Minibinder replacements against a cupin domain-containing protein

The target was a cupin domain-containing protein from Gammaproteobacteria.

Target sequence: MTVIIKRQATPEEQQASQHWALWESGETDRFAYQYDQDVQFVVQSGEAVIHSPGNPPVAIAAGNHVTIRKGVDGLWAIRTPVVNRYQYL

Starting binder sequence: NPQPEPPMSPSAEALLKELMAVDEDVHLKYEPSDKMIKEIRVLFVPFFTAFKAFNKSKGGEEKAKEAVLMAAAKEFLALLKKQKPELAALAALQ

This is the structural model for those sequences.
Amino acid sequence: MTVIIKRQATPEEQQASQHWALWESGETDRFAYQYDQDVQFVVQSGEAVIHSPGNPPVAIAAGNHVTIRKGVDGLWAIRTPVVNRYQYL
Amino acid sequence: NPQPEPPMSPSAEALLKELMAVDEDVHLKYEPSDKMIKEIRVLFVPFFTAFKAFNKSKGGEEKAKEAVLMAAAKEFLALLKKQKPELAALAALQ
């Protein structure tokens, strides 16, 4: 099942995420990524929308916790430069 | 982690930007039913297949793959634009 799950990060997740890997969109305003592992991330700054074949678009912003399941084909539209702390599961 | 995209023409860029904005607007602003989402996403698949093929293009393939992408994107955008007024009318009744 291809699922993108968005919610507010808990304070514990925000704190734990500071040890996760850093990713920055930089000047990129659109990219595709196929997920071959489950991933979770907490958005540190910025805003984006994730489009995928199996889900309605998912809007994400700073403070959100996002889980993307293995098998999702995501197409990201970046609204403002995004910084994520992410971890593969 | 994201992969870099090959450059595309300004017209293809404009089309994709419009398409993704309308896709967001239709789904997030009006919250279509599960059935309508399923029907709409049928055309996202060939569009995204063509987009990924363009992203992997090399050695002069880019223009041909871009043309396929633009054709699929236009069909998906047309579907979205057809559905948007109907969804806006339904949302106003709620």

All structures here were computed, so every effect on binding should be read as a prediction rather than a measurement.

Mutant 1. H27L, in helix 1 of the starting binder, was predicted to impair binding. The histidine had rested against target P56 and P57, whereas leucine reached only P57. Binder L28 picked up target V49 and P57, but binder R41 lost its hydrogen bond to the backbone of target S52. Poorer coverage of this target loop may have been the cost in this background.

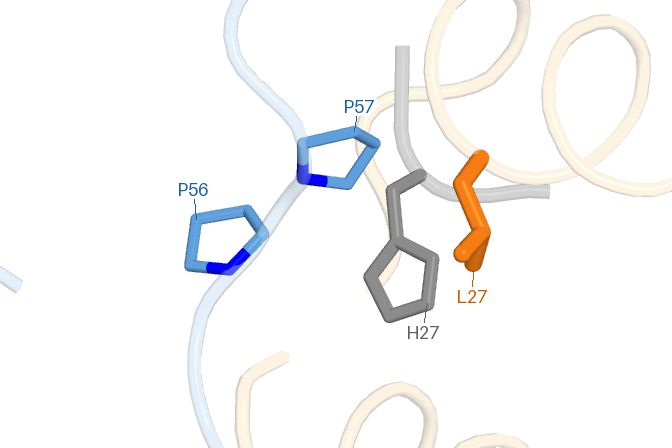
H27L beside target P56 and P57, with the old side chain in gray, the new one in orange and target residues in blue. Dashes in these pictures mark polar contacts in a single prediction; only those that persist from model to model count as bonds in the text.

Mutant 2. D23T, also in helix 1, was predicted to impair binding severely. The aspartate had hydrogen-bonded to target H51 and lain against H51 and P57. Threonine still touched H51 but lost the bond and the proline contact, and binder M20 came away from target R30 and A77. A carboxylate probably suited the histidine better than a short, branched side chain did.

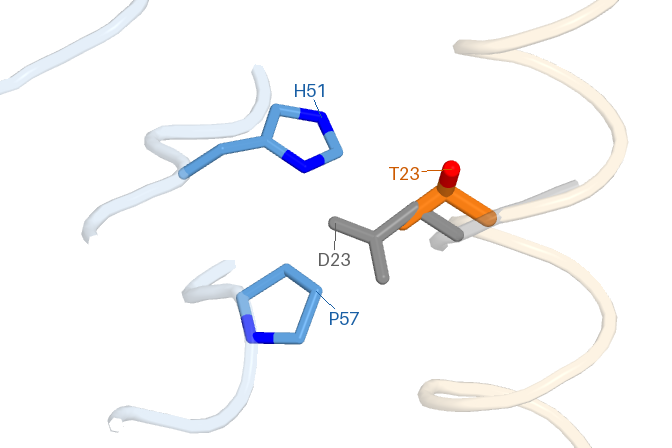
D23T with target H51 and P57.

Mutant 3. F48I and K52R, both in helix 2, left predicted binding essentially unchanged. The phenylalanine had spread across target A32, P53, D73, G74 and L75, of which isoleucine kept D73 and L75. Arginine preserved the salt bridge to target D73 and added contact with Q34. Either the ring's wider reach was dispensable or arginine made up for it. The starting design remained the running best.

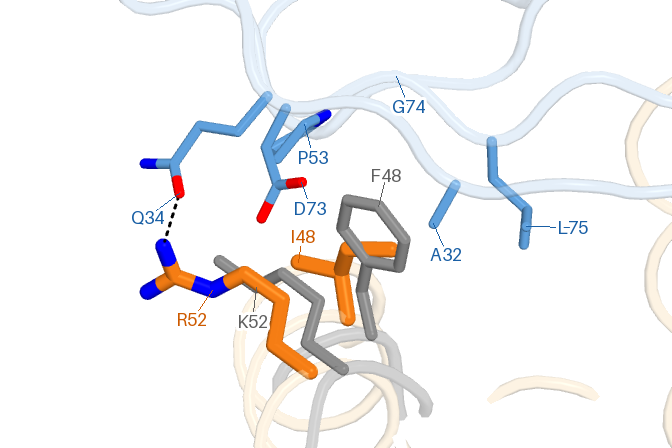
F48I and K52R with target A32, Q34, P53, D73, G74 and L75.

Mutant 4. Together, P2L, H27S and R41L were predicted to impair binding greatly. The binder's N-terminal loop lost the contact between its P2 and target F31, and binder S27 kept target P57 but not P56. In helix 2, leucine lay against target P53 and G54 but could not replace arginine's hydrogen bonds to the S52 and N55 backbone. Any of these losses could have contributed.

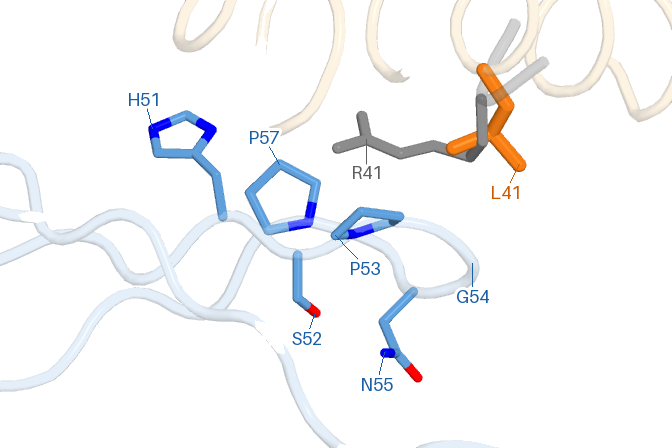
R41L beside target H51 through N55 and P57.

Mutant 5. L28N with R41N was predicted to improve binding. Binder N41 kept a hydrogen bond to the backbone of target N55, while N28 in helix 1, like the leucine before it, only grazed the target. Binder E24 gained packing against target R79, binder F44 reached target L75, and binder H27 traded target P56 for V49. The benefit may have come from this resettling, though neither replacement was tested alone. Both were carried forward in the new running best.

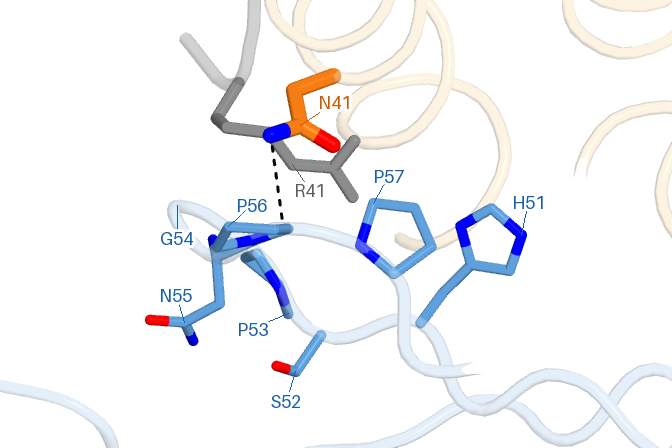
R41N along the target segment from H51 to P57.

Mutant 6. The combination of E5L, N41H and F51D was predicted to impair binding severely. In the running best, binder E5 formed a salt bridge with target R30, binder N41 bonded to the target N55 backbone, and binder F51 covered target R30, A32 and L75. The mutant could not be placed reliably, so its contacts were unknown. Removing a charge pair and putting a carboxylate near a hydrophobic leucine were both plausible liabilities.

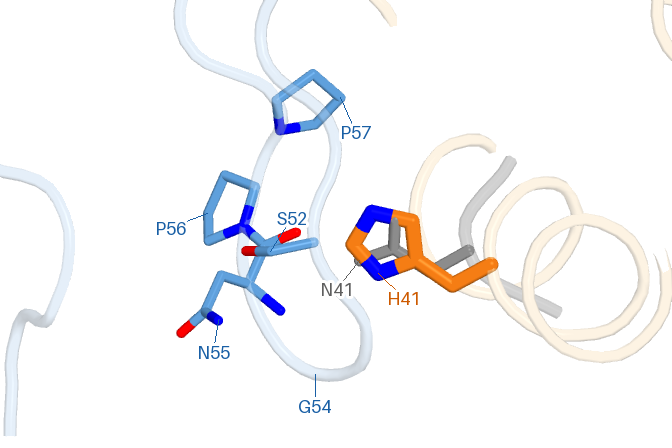
N41H with target S52, G54, N55, P56 and P57.

Mutant 7. K17H, D23Q and F51M were predicted to impair binding by a wide margin. Histidine gave up the lysine's salt bridge from helix 1 to target D29. Glutamine touched target H51 and P57 without the hydrogen bond to H51, and methionine only brushed the patch that binder F51 had covered. New contacts from binder N1 to target W23 and Y86 evidently did not compensate. The lost H51 bond echoed mutant 2, although it was not isolated here.

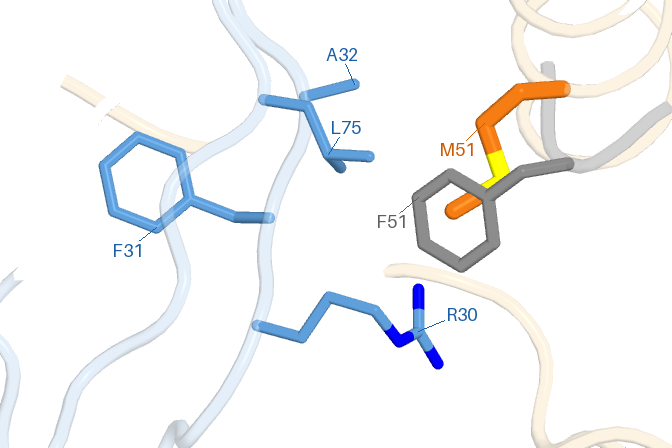
F51M with target R30, F31, A32 and L75.

Mutant 8. With E5Q, D25K and N41Y, binding was predicted to be strongly impaired. No dependable bound arrangement emerged. Binder E5 and D25 had paired with target R30 and R79, respectively, so neutralizing one and reversing the other probably spoiled the charge match. Tyrosine also replaced the amide that had bonded to the target N55 backbone, but its share of the effect was unknown.

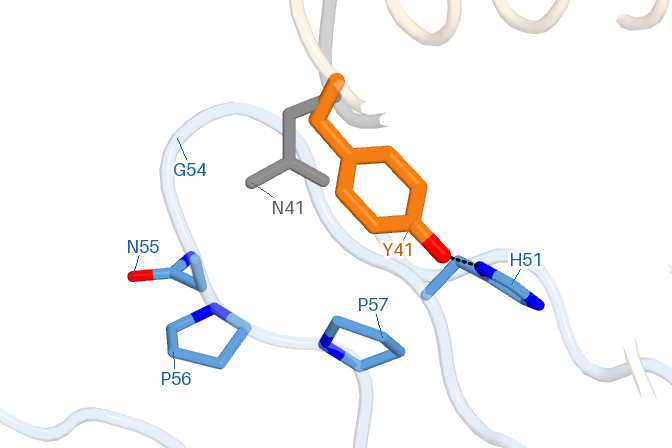
N41Y with target H51, G54, N55, P56 and P57.

Mutant 9. E5D plus F76P was predicted to impair binding severely. Aspartate retained the salt bridge to target R30 and added contacts with F31 and A32, including a hydrogen bond to the A32 backbone. In helix 3, proline lost the phenylalanine's faint contact with target H51, and the binder shifted on the target. Because proline lacks the backbone NH that a helix uses for hydrogen bonding, distortion of helix 3 was a plausible cause.

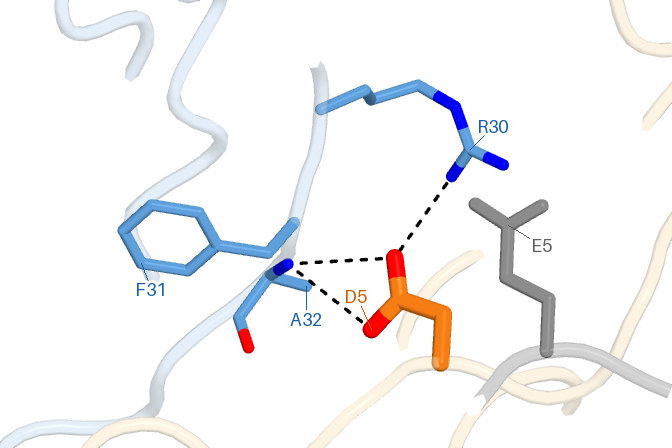
E5D with target R30, F31 and A32.

Mutant 10. Pairing F48L with K52R was predicted to impair binding. Leucine held target P53, D73 and L75 but not A32 or G74, and arginine kept the salt bridge to D73. The binder shifted, breaking the salt bridge between its E5 and target R30. Since isoleucine had been tolerated alongside the same arginine in mutant 3, the shift seemed a better explanation than the missing ring alone.

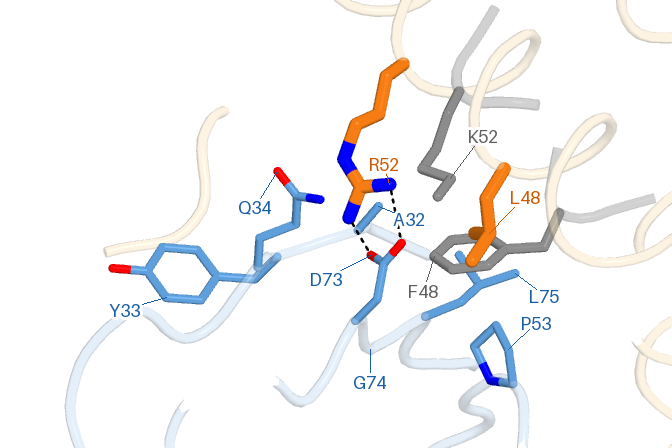
F48L and K52R with target A32 through Q34, P53 and D73 through L75.

Mutant 11. On its own, F76W was predicted to improve binding. Phenylalanine had scarcely reached target H51 from helix 3, whereas tryptophan settled against both H51 and L75. Binder F47 also regained contact with target L75. The larger indole ring apparently spanned a gap and extended the hydrophobic packing around that leucine. W76 joined N28 and N41 in the running best.

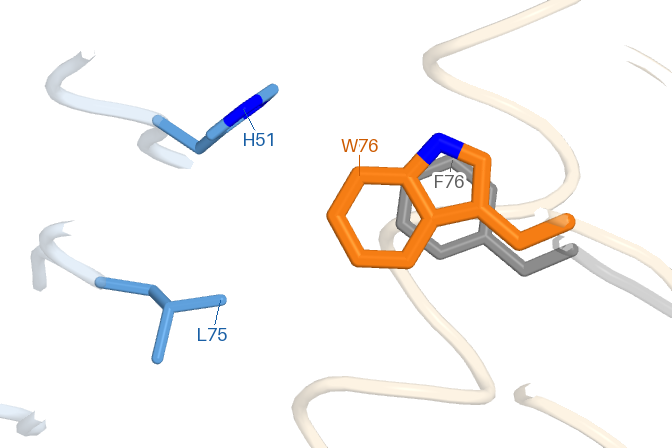
F76W with target H51 and L75.

Mutant 12. D25Y, F48R and W76T were predicted to impair binding greatly. The mutant had no trustworthy placement, leaving only the old contacts to interpret. The replacements removed the acid paired with target R79, put a charge where a ring had covered target P53 and L75, and took away the indole lying on target H51 and L75. Their separate costs could not be told apart.

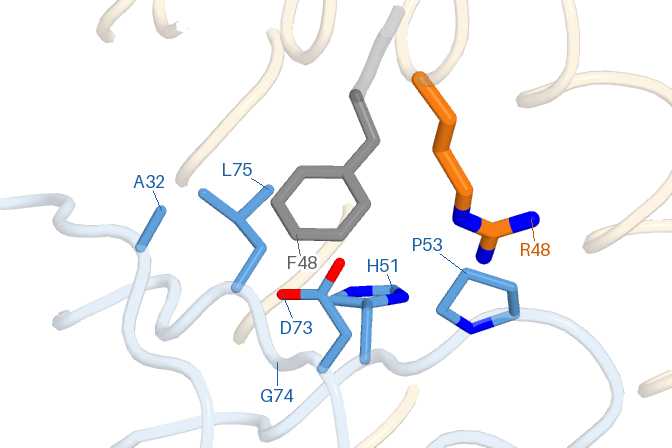
F48R, with the mutant laid onto the earlier design's pose, near target A32, H51, P53, D73, G74 and L75.

Mutant 13. E24T, H27L and I37E in combination were predicted to improve binding. Threonine surrendered a salt bridge to target R79 but removed a negative charge near E47, and it fitted against target V49, A77, I78 and R79. Leucine kept target V49 and P57. Unlike in mutant 1, the histidine had no P56 contact left to lose, which may explain why leucine was now tolerated. In helix 2, binder E37 touched target P57 instead of P56, while binder N28 and N41 gained hydrogen bonds to the target backbone at I60 and G54, respectively. Less repulsion and a closer fit were likely contributors, but no replacement could be credited alone. All three entered the running best.

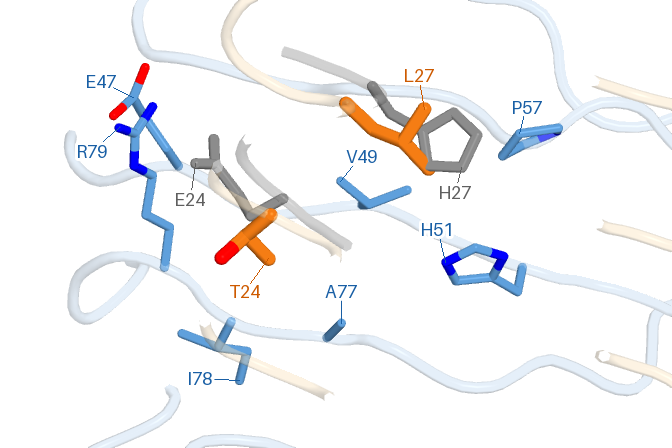
E24T and H27L with target E47, V49, H51, P57, A77, I78 and R79.

Mutant 14. K29T, N41Y and F51Y made no clear difference to predicted binding. In helix 1, threonine exchanged a like-charge approach to target R79 for a hydrogen bond. Binder Y41 lay along target G54, N55 and P56 without the asparagine's backbone bonds, and binder Y51 kept target L75 but lost R30. The binder's N-terminus added hydrogen bonds to target A32 and Y33. Gains and losses may have canceled, and the replacements were not kept.

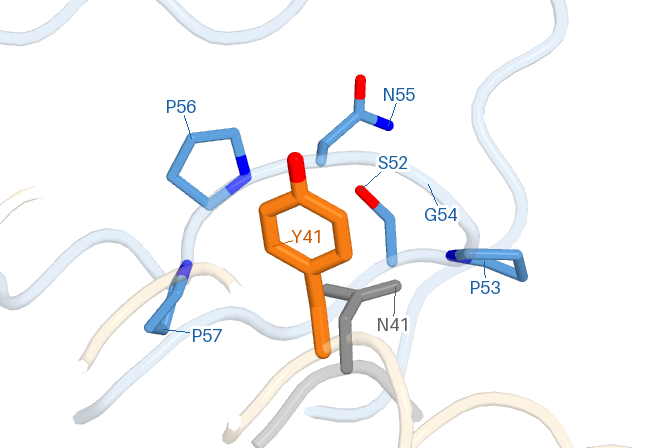
N41Y along the target loop from S52 to P57.

Mutant 15. D23S, D25K and E37L were predicted to impair binding sharply. Serine still hydrogen-bonded to target H51, though it no longer packed there, and leucine retained target P57. Lysine lost the salt bridge to target R79, and binder N28 lost its bonds to the target A48 and I60 backbone. Charge reversal near R79 was a reasonable suspect, as in mutant 8, but a cost from D23S could not be excluded.

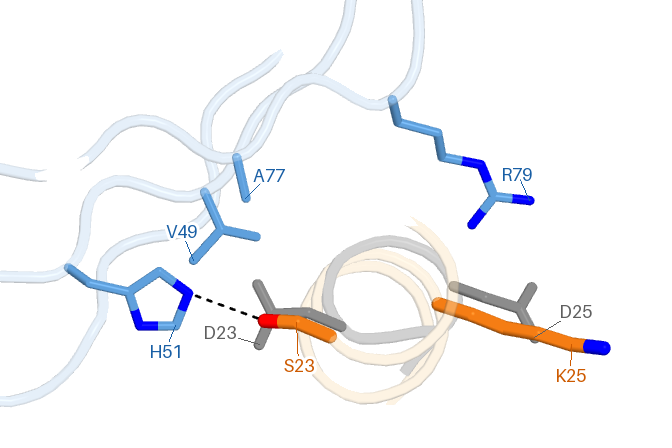
D23S and D25K with target V49, H51, A77 and R79.

Mutant 16. After E37M, predicted binding was about the same. Methionine leaned on target P57 just as glutamate had, with no changes elsewhere. This suggested that the contact did not need a negative charge and that either flexible side chain could supply it. The running best kept E37.

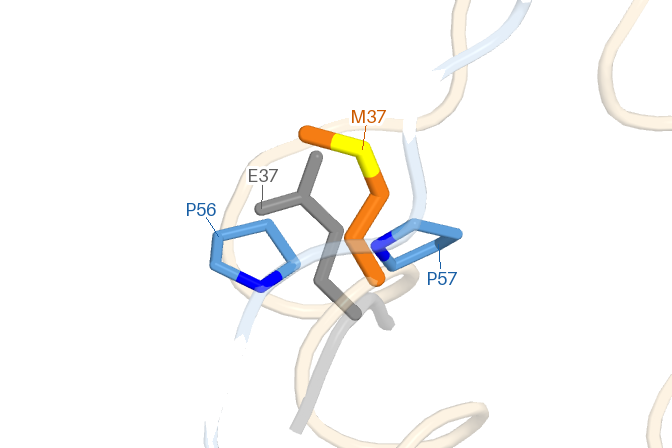
E37M with target P56 and P57.

Mutant 17. L27H, N28L and L43K were predicted to have little effect on binding. Histidine matched leucine's contacts with target V49 and P57, and binder position 43 in helix 2 made no lasting contact before or after. Binder L28 lost the hydrogen bonds to the target A48 and I60 backbone but rested against E47 and R79. Those bonds therefore appeared replaceable, perhaps by packing. The running best was unchanged.

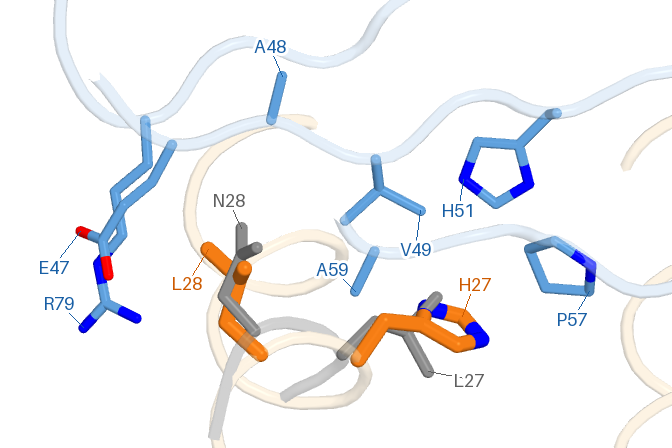
N28L and L27H with target E47, A48, V49, H51, P57, A59 and R79.

Mutant 18. F48M alone left predicted binding roughly level with the running best. Methionine kept target D73 and L75 while giving up A32, P53 and G74, and binder K52 gained packing against target D73. An aromatic ring thus seemed unnecessary here, although methionine offered no advantage and was not carried forward.

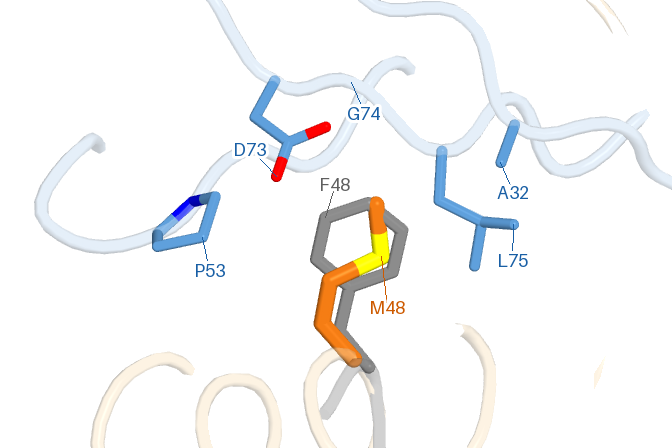
F48M with target A32, P53, D73, G74 and L75.

Mutant 19. M20V with F48I was predicted neither to improve nor to impair binding appreciably. In helix 1, valine preserved methionine's contacts with target D29, R30 and A77, while isoleucine touched only target D73. Binder K17 gained a salt bridge to target D29, though it also approached the positive R30, and binder F51 reached target F31. The added contacts may have offset the smaller footprint. Neither replacement was kept.

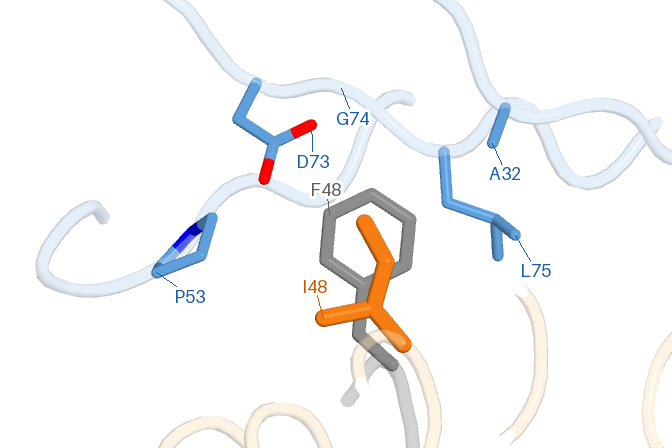
F48I with target A32, P53, D73, G74 and L75.

The best design overall was mutant 13, which carried E24T, H27L, L28N, I37E, R41N and F76W relative to the start. It was predicted to bind far better than the starting design, and its interface was modeled with confidence.

Final binder sequence: NPQPEPPMSPSAEALLKELMAVDTDVLNKYEPSDKMEKEINVLFVPFFTAFKAFNKSKGGEEKAKEAVLMAAAKEWLALLKKQKPELAALAALQ

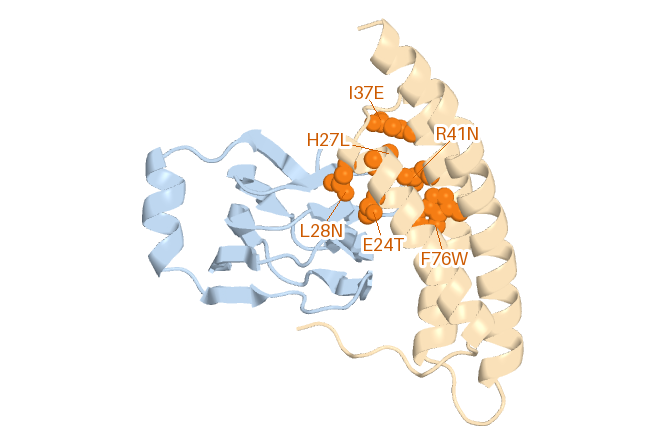
The whole final complex, with the target in pale blue, the binder in pale orange and side chains that differ from the start as orange spheres.

For this target, the predictions favored a hydrophobic cluster around target H51 and L75, supplied by binder F44, F47, F48, F51 and W76, beside a hydrogen bond from binder D23 to target H51. Single replacements gave the clearest support for tryptophan at 76 and aspartate at 23. Binder position 48 accepted methionine or, in combinations, isoleucine, although leucine paired with K52R fared worse.

Around that cluster, the favored design matched the target's charges, with binder E5 and E13 against target R30, binder D25 against target R79, and binder K52 against target D73. It placed a small neutral residue at binder position 24, near target V49 and E47, and asparagines at 28 and 41 that bonded to the target backbone. None of these choices was tested alone, and both asparagines could be exchanged within combinations at little predicted cost. Binder positions 20 and 37 tolerated other side chains that kept their packing, while the preference at 27 depended on the background.

The predictions argued against threonine at binder position 23. They also disfavored combinations that removed the acid at 23 or 25, put a charge at 48 or 51, or placed proline or threonine at 76.